The target is a 2'-5' RNA ligase from Novosphingobium.

Target sequence: MTTARAPFLVLATLPAPLQARLDALRRAHYPVEHNRSPAHLTLFHAVPGMVAAELADLLAMLTGSMPPPRARFGGVVDLGSGTGVGVASPELADLRETIAERFHGLLSGGDAVPPRFHVTVQNKVERPRARALQRDLPVLWQPCDAQIPGIAIHRVVDGQWQPAGSWRFRGR

Starting binder sequence: GKEELRRQIAEVERKMTVVEKAEAANLAERKKVDAENVATGGGSPEIAEKQKILRTIKKKLFREYYILLDELIKLQAELAAA

Co-folded model of the target and the binder:
């Protein structure tokens, strides 16, 4: 797959203290042999590279026209063989669906439907280990409120994330 | 074999290039017509019809590209396994 056709991973960025807390939890519970990325909040896993210019224009417009979405980071998401910290944000959900509508018909898999927002802190473990963390997570993670600072995109080339743009929310 | 898969991949990529160029042209025209709509204050039936035609073409191009991209991914996986 050429770089020009490589799909875009679309992420909501996190404030640095929250990023650090989630990274630490991920390091503690995500098997080291499978843990290949920092903790992240995914909006879209694979937007086709064909729409790169339109995606960038849309993200610039949306982030320029709205304030940072408010979000609550808490709750337990059962990922089957893993665990996520839940993320509740009606504002981020509305933004995500605006983007999804622009690219309707081009999105595949889980990207084609509204997601359950979460930050994965554990995956690729046996079910009992996943359930143990899910039981313990309310003690390990105190819920917090944060503003989402921006959106970042990465090209995914051979499983590796190449930065391809970022935008801060700057609206009122 | 591998050579046949490579030929099939090349043909899918050629078709994808055609769709990519058509989509870029459609995007450019959508931007132009949207700017015309703003400049004229909105409400023109002629501009609204142009916008509708361009959106219909976009949907067709997106569907076509989705099919080609899915086929490309499958062929590349088959080549890697061969």
């Amino acid at each position: 797959m050429t770089t020009a056709r490589a799909p875009f991973l679309v992420l909501a960025t996190l404030p640095a203290p929250l990023q650090a807390r989630l990274d630490a939890l991920r390091r503690a519970h995500y098997p080291v042999e499978h843990n290949r990325s920092p903790a992240h909040l995914t909006l879209f896993h694979a937007v086709p590279g064909m729409v790169a210019a339109e995606l960038a224009d849309l993200l610039a417009m949306l982030t320029g026209s709205m304030p940072p979405p408010r979000a609550r980071f808490g709750g337990v998401v059962d990922l089957g063989s893993g665990t996520g910290v839940g993320v509740a944000s009606p504002e981020l959900a509305d933004l995500r669906e605006t983007i999804a509508e622009r690219f309707h018909g081009l999105l595949s898999g889980g990207d084609a439907v509204p997601p359950r927002f979460h930050v994965t802190v554990q995956n690729k473990v046996e079910r009992p280990r996943a359930r143990a963390l899910q039981r313990d997570l309310p003690v390990l993670w105190q819920p917090c409120d944060a503003q989402i600072p921006g959106i970042a995109i990465h090209r995914v080339v051979d499983g590796q994330w190449q930065p391809a743009g970022s935008w801060r929310f700057r609206g009122r | 074999g591998k050579e046949e898969l490579r030929r099939q991949i090349a043909e899918v990529e050629r078709k994808m290039t055609v769709v990519e160029k058509a989509e870029a042209a459609n995007l450019a025209e959508r931007k132009k017509v949207d700017a015309e709509n703003v400049a004229t204050g909105g409400g023109s039936p002629e501009i609204a019809e142009k916008q509708k035609i361009l959106r219909t073409i976009k949907k067709k191009l997106f569907r076509e590209y989705y099919i080609l991209l899915d086929e490309l991914i499958k062929l590349q996986a088959e080549l890697a396994a061969a």

All structures and binding changes here are computed predictions, not measurements.

Is the swap F62->H, in the binder's second helix, predicted to make association less stable? Yes, association becomes less stable in the model. F62 rests against the target's M50, V51, F103 and L106. Histidine keeps F103 and L106 and touches G105, but loses M50 and V51. The smaller, more polar ring probably suits this greasy patch less well, despite a new salt bridge from binder K59 to target E101. The starting design remains the current lead.

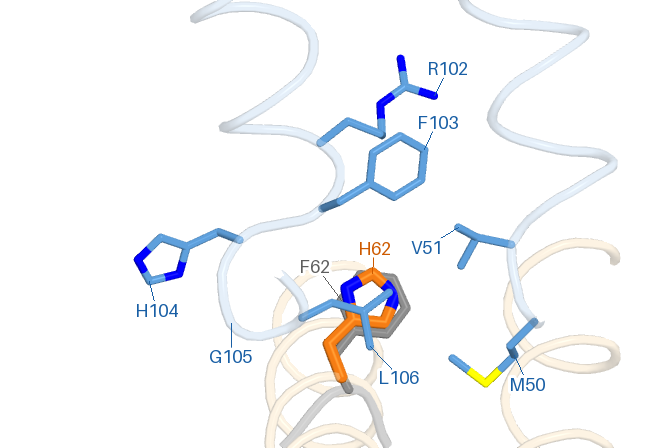
F62->H beside target M50, V51, F103 and L106, with the old side chain gray, the new one orange and target residues blue. Dashes in these pictures mark polar contacts in a single prediction; the description keeps to bonds found in a majority of the models.

What does E13->T, in the binder's first helix, do to predicted affinity? It lowers it sharply. E13 forms a salt bridge and a backbone hydrogen bond with target R5. Threonine is short and uncharged, so losing the salt bridge is a plausible cause, but the variant cannot be placed reliably enough to read its contacts. E13 stays.

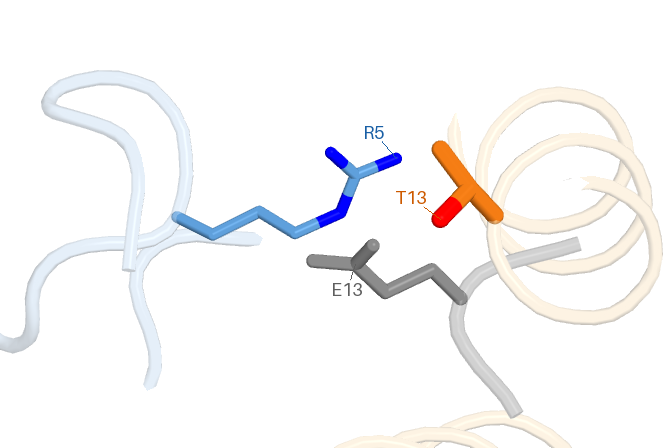
E13->T beside target R5.

Is I73->V, in the binder's second helix, expected to be affinity-enhancing or affinity-reducing? It is expected to be neither. Both isoleucine and valine only graze target M1, so trimming this side chain seems to remove little of use. The current lead keeps I73.

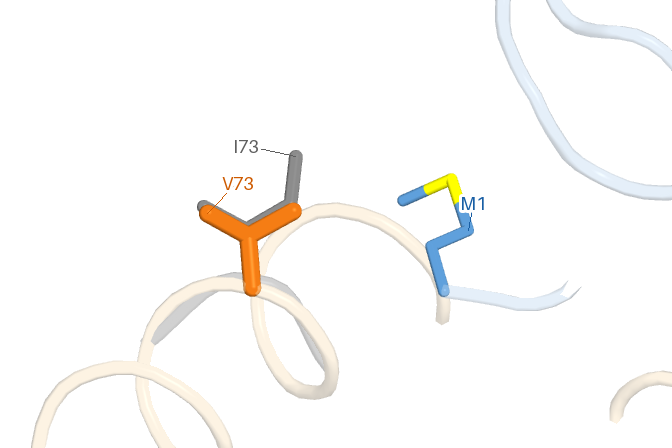
I73->V beside target M1.

Could you say whether L27->F, in the binder's first helix, is favourable for predicted binding? Yes, it is favourable. Leucine lies against target E54, whereas phenylalanine extends over A53, E54 and D57. Even acidic residues have carbon stems to pack against, and the broad ring probably covers this helical surface better. Binder Y66 also gains contact with target L106. This variant becomes the current lead.

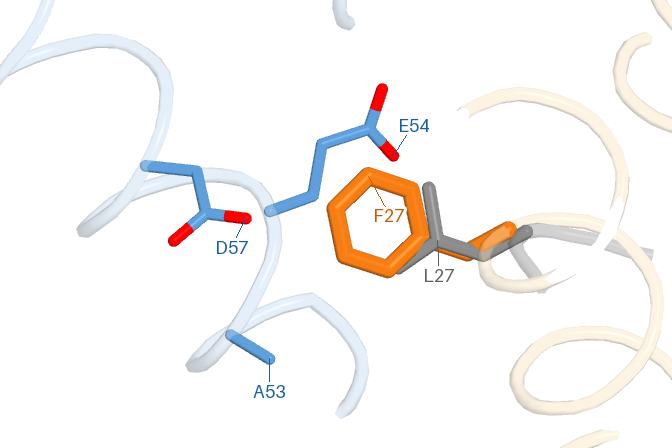
L27->F beside target A53, E54 and D57.

With F27 in place, is F62->H predicted to make association less stable? Yes, it becomes much less stable in the model. Histidine again holds on to target F103 and L106 while giving up M50 and V51. Seeing this in a second background strengthens the inference that the position needs to span the whole hydrophobic patch. F62 stays.

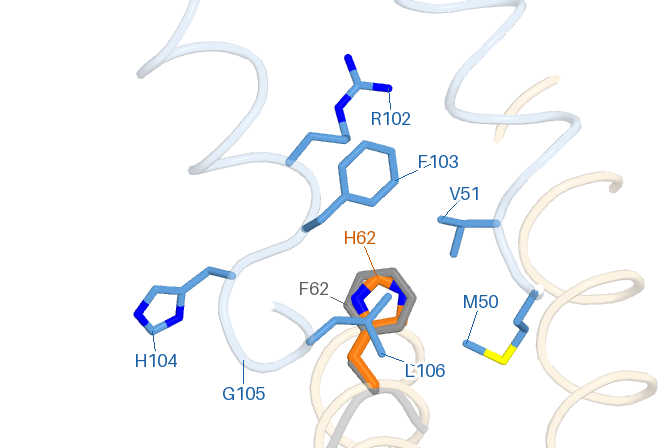
F62->H beside target M50, V51, F103 and L106.

What does Q76->E, late in the binder's second helix, do to predicted affinity? It raises it. Glutamine hardly reaches target M1, but glutamate packs against it and hydrogen-bonds to its backbone. A carboxylate is a good hydrogen-bond acceptor and may help secure this end of the target chain. E76 joins F27 in the current lead.

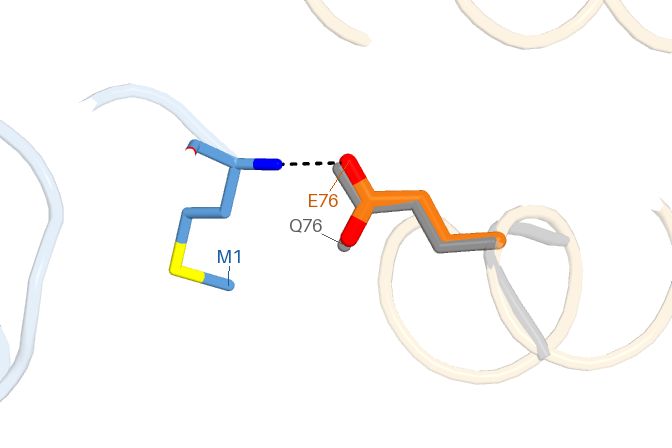
Q76->E beside target M1.

Is the binder swap F62->W expected to be affinity-enhancing or affinity-reducing? It is expected to be strongly reducing. Tryptophan contacts target V51, F103, L106 and now E54, but loses M50. Its bulk may disturb its neighbours: binder F27 leaves target D57, binder Y65 leaves target L106, and binder K58 loses its hydrogen bond to the backbone of target R102. Together with histidine, this suggests that fit matters more than simply having a ring. The current lead keeps F62.

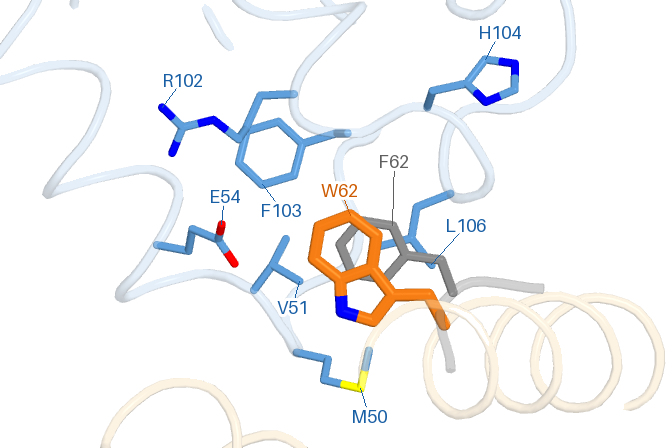
F62->W beside target M50, V51, E54, F103 and L106.

Would F27->V in the binder be a favourable change for predicted binding? No, it is highly unfavourable. Where phenylalanine covers target A53, E54 and D57, valine only brushes E54, and binder E13 also loses its backbone hydrogen bond with target R5. Valine is hydrophobic but apparently too short to cross the gap. F27 stays.

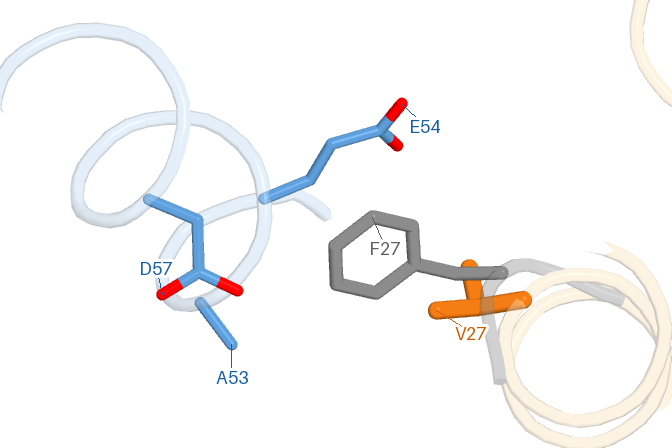
F27->V beside target A53, E54 and D57.

Is the binder swap E13->K predicted to make association less stable? Yes, the modelled association is less stable. Lysine preserves the backbone hydrogen bond with target R5 but cannot form a salt bridge with another positive residue. Binder E76 also stops packing against target M1. Both replacements at 13 remove the negative charge, which suggests that it matters, although charge alone does not explain why threonine fares worse. E13 is retained.

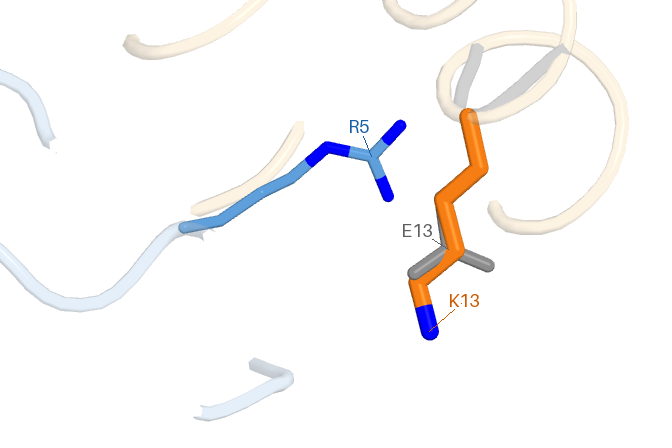
E13->K beside target R5.

What does E20->W, in the binder's first helix, do to predicted affinity? It lowers it greatly. E20 makes a salt bridge with target R5 while lying against target M50. Tryptophan removes the charge and adds bulk, and either could be harmful, but the variant's placement is too uncertain to tell. The current lead keeps E20.

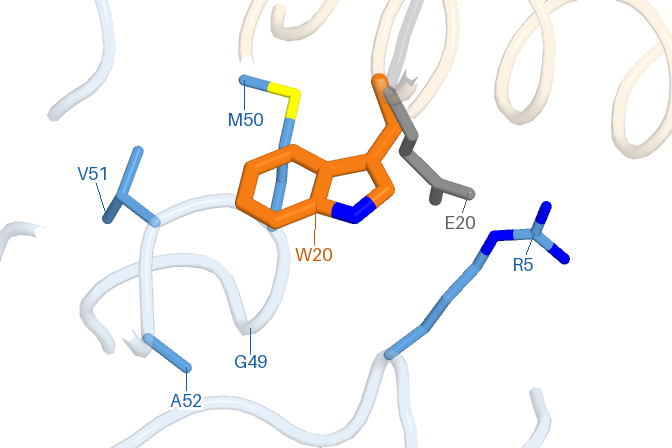
E20->W, laid onto the earlier design's pose, beside target R5, G49, M50, V51 and A52.

Is E23->H, in the binder's first helix, expected to be affinity-enhancing or affinity-reducing? It is expected to be enhancing. Glutamate packs against target M50 but puts its negative charge close to target E54. Histidine keeps M50, adds V51 and hydrogen-bonds to E54. The gain probably comes from trading repulsion for attraction while improving the packing. H23 is carried forward with F27 and E76.

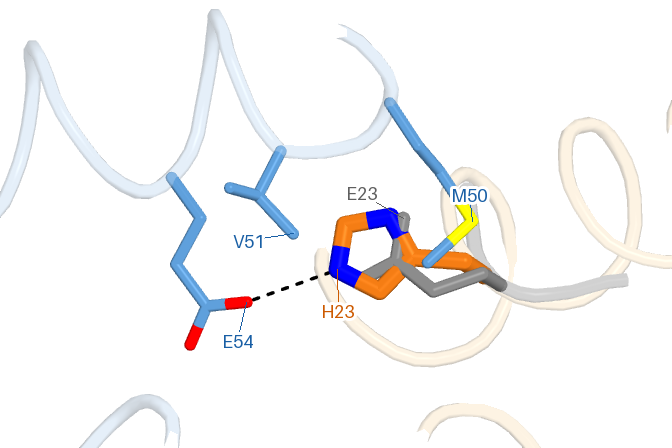
E23->H beside target M50, V51 and E54.

Could you say whether F27->A in the binder is favourable for predicted binding? No, it is very unfavourable. Alanine gives up target A53 and D57 and scarcely reaches E54, while binder Y66 loses target L106. With leucine and valine also trailing phenylalanine, this position appears to reward reach and surface area. F27 stays.

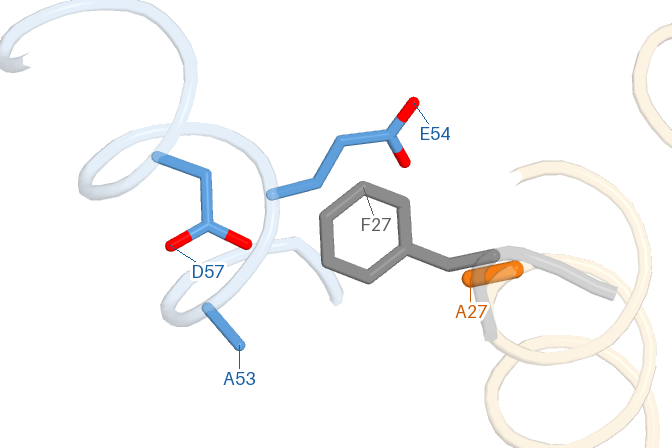
F27->A beside target A53, E54 and D57.

Is the binder swap E20->D predicted to make association less stable? Yes, it becomes far less stable in the model. Aspartate keeps both the salt bridge to target R5 and the contact with M50, so the explanation may lie elsewhere. Binder H23 and Y66 gain hydrogen bonds to the target's backbone, but binder E13 loses its salt bridge to R5, and binder Y66 and L69 leave target S108 and P48, respectively. The shorter side chain may pull the interface out of alignment. E20 is retained.

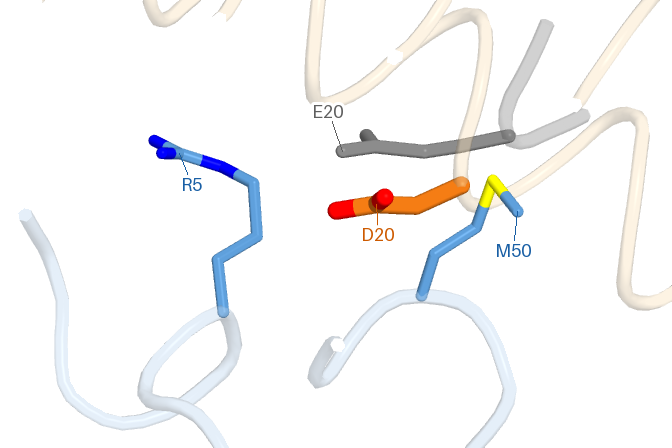
E20->D beside target R5 and M50.

What does I73->L in the binder do to predicted affinity? Nothing meaningful; it holds steady in the model. Leucine packs against target M1, which isoleucine only skims, but binder K31 loses its salt bridge to target D57. These changes may cancel, or both may matter little. The current lead keeps I73.

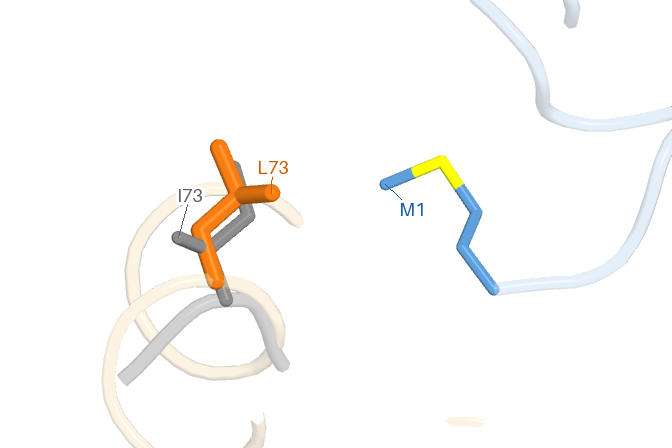
I73->L beside target M1.

Is L72->F, in the binder's second helix, expected to be affinity-enhancing or affinity-reducing? It is expected to be neither. Phenylalanine turns a glancing contact with target M1 into closer packing, but binder E76 loses its hydrogen bond to the M1 backbone, and binder K31 its salt bridge to target D57. The extra packing seems to bring no net benefit, and L72 stays.

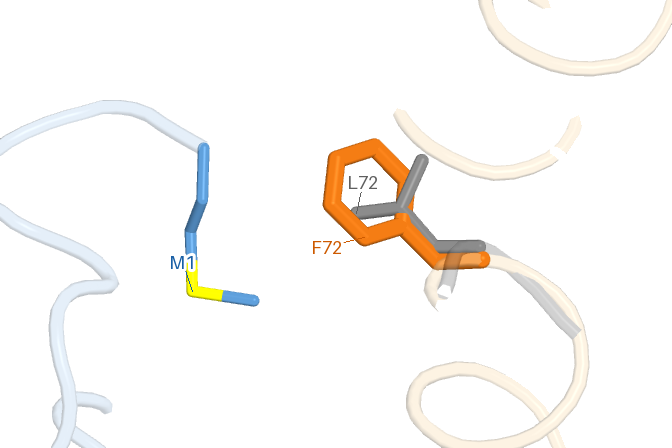
L72->F beside target M1.

The best design overall carries L27->F, Q76->E and E23->H. It is predicted to bind far better than the starting design, with a confidently modelled interface.

Final binder sequence: GKEELRRQIAEVERKMTVVEKAHAANFAERKKVDAENVATGGGSPEIAEKQKILRTIKKKLFREYYILLDELIKLEAELAAA

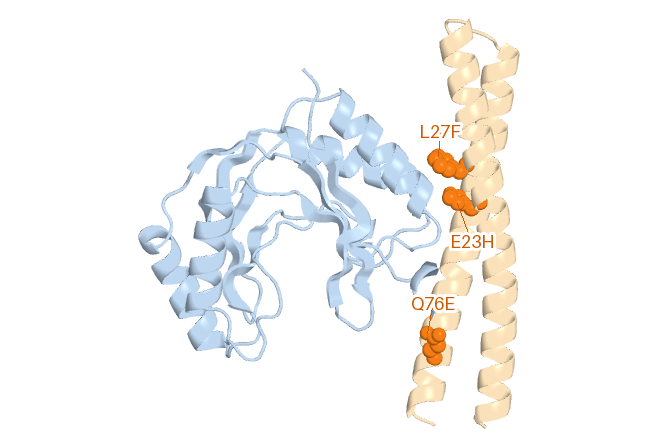
The final complex, with the target pale blue, the binder pale orange and side chains that differ from the start as orange spheres.

Against this target, the predictions favour glutamates at binder positions 13 and 20, both pairing with target R5. At 20, charge alone is not enough, and glutamate's length appears to matter. Along the target's helix, they favour histidine at binder 23 to hydrogen-bond with E54, and a broad phenylalanine at binder 27 to cover A53, E54 and D57. The hydrophobic patch of target M50, V51, F103 and L106 is best served by phenylalanine at binder 62. Binder Y65, Y66 and L69 add packing nearby, though no step tests them.

Near target M1, the predictions favour glutamate at binder 76, while the hydrophobic swaps tried at binder 72 and 73 make little difference. They argue against losing the negative charge at binder 13, shortening or bulking up 20, leaving an acid at 23, shrinking 27, or putting histidine or tryptophan at 62.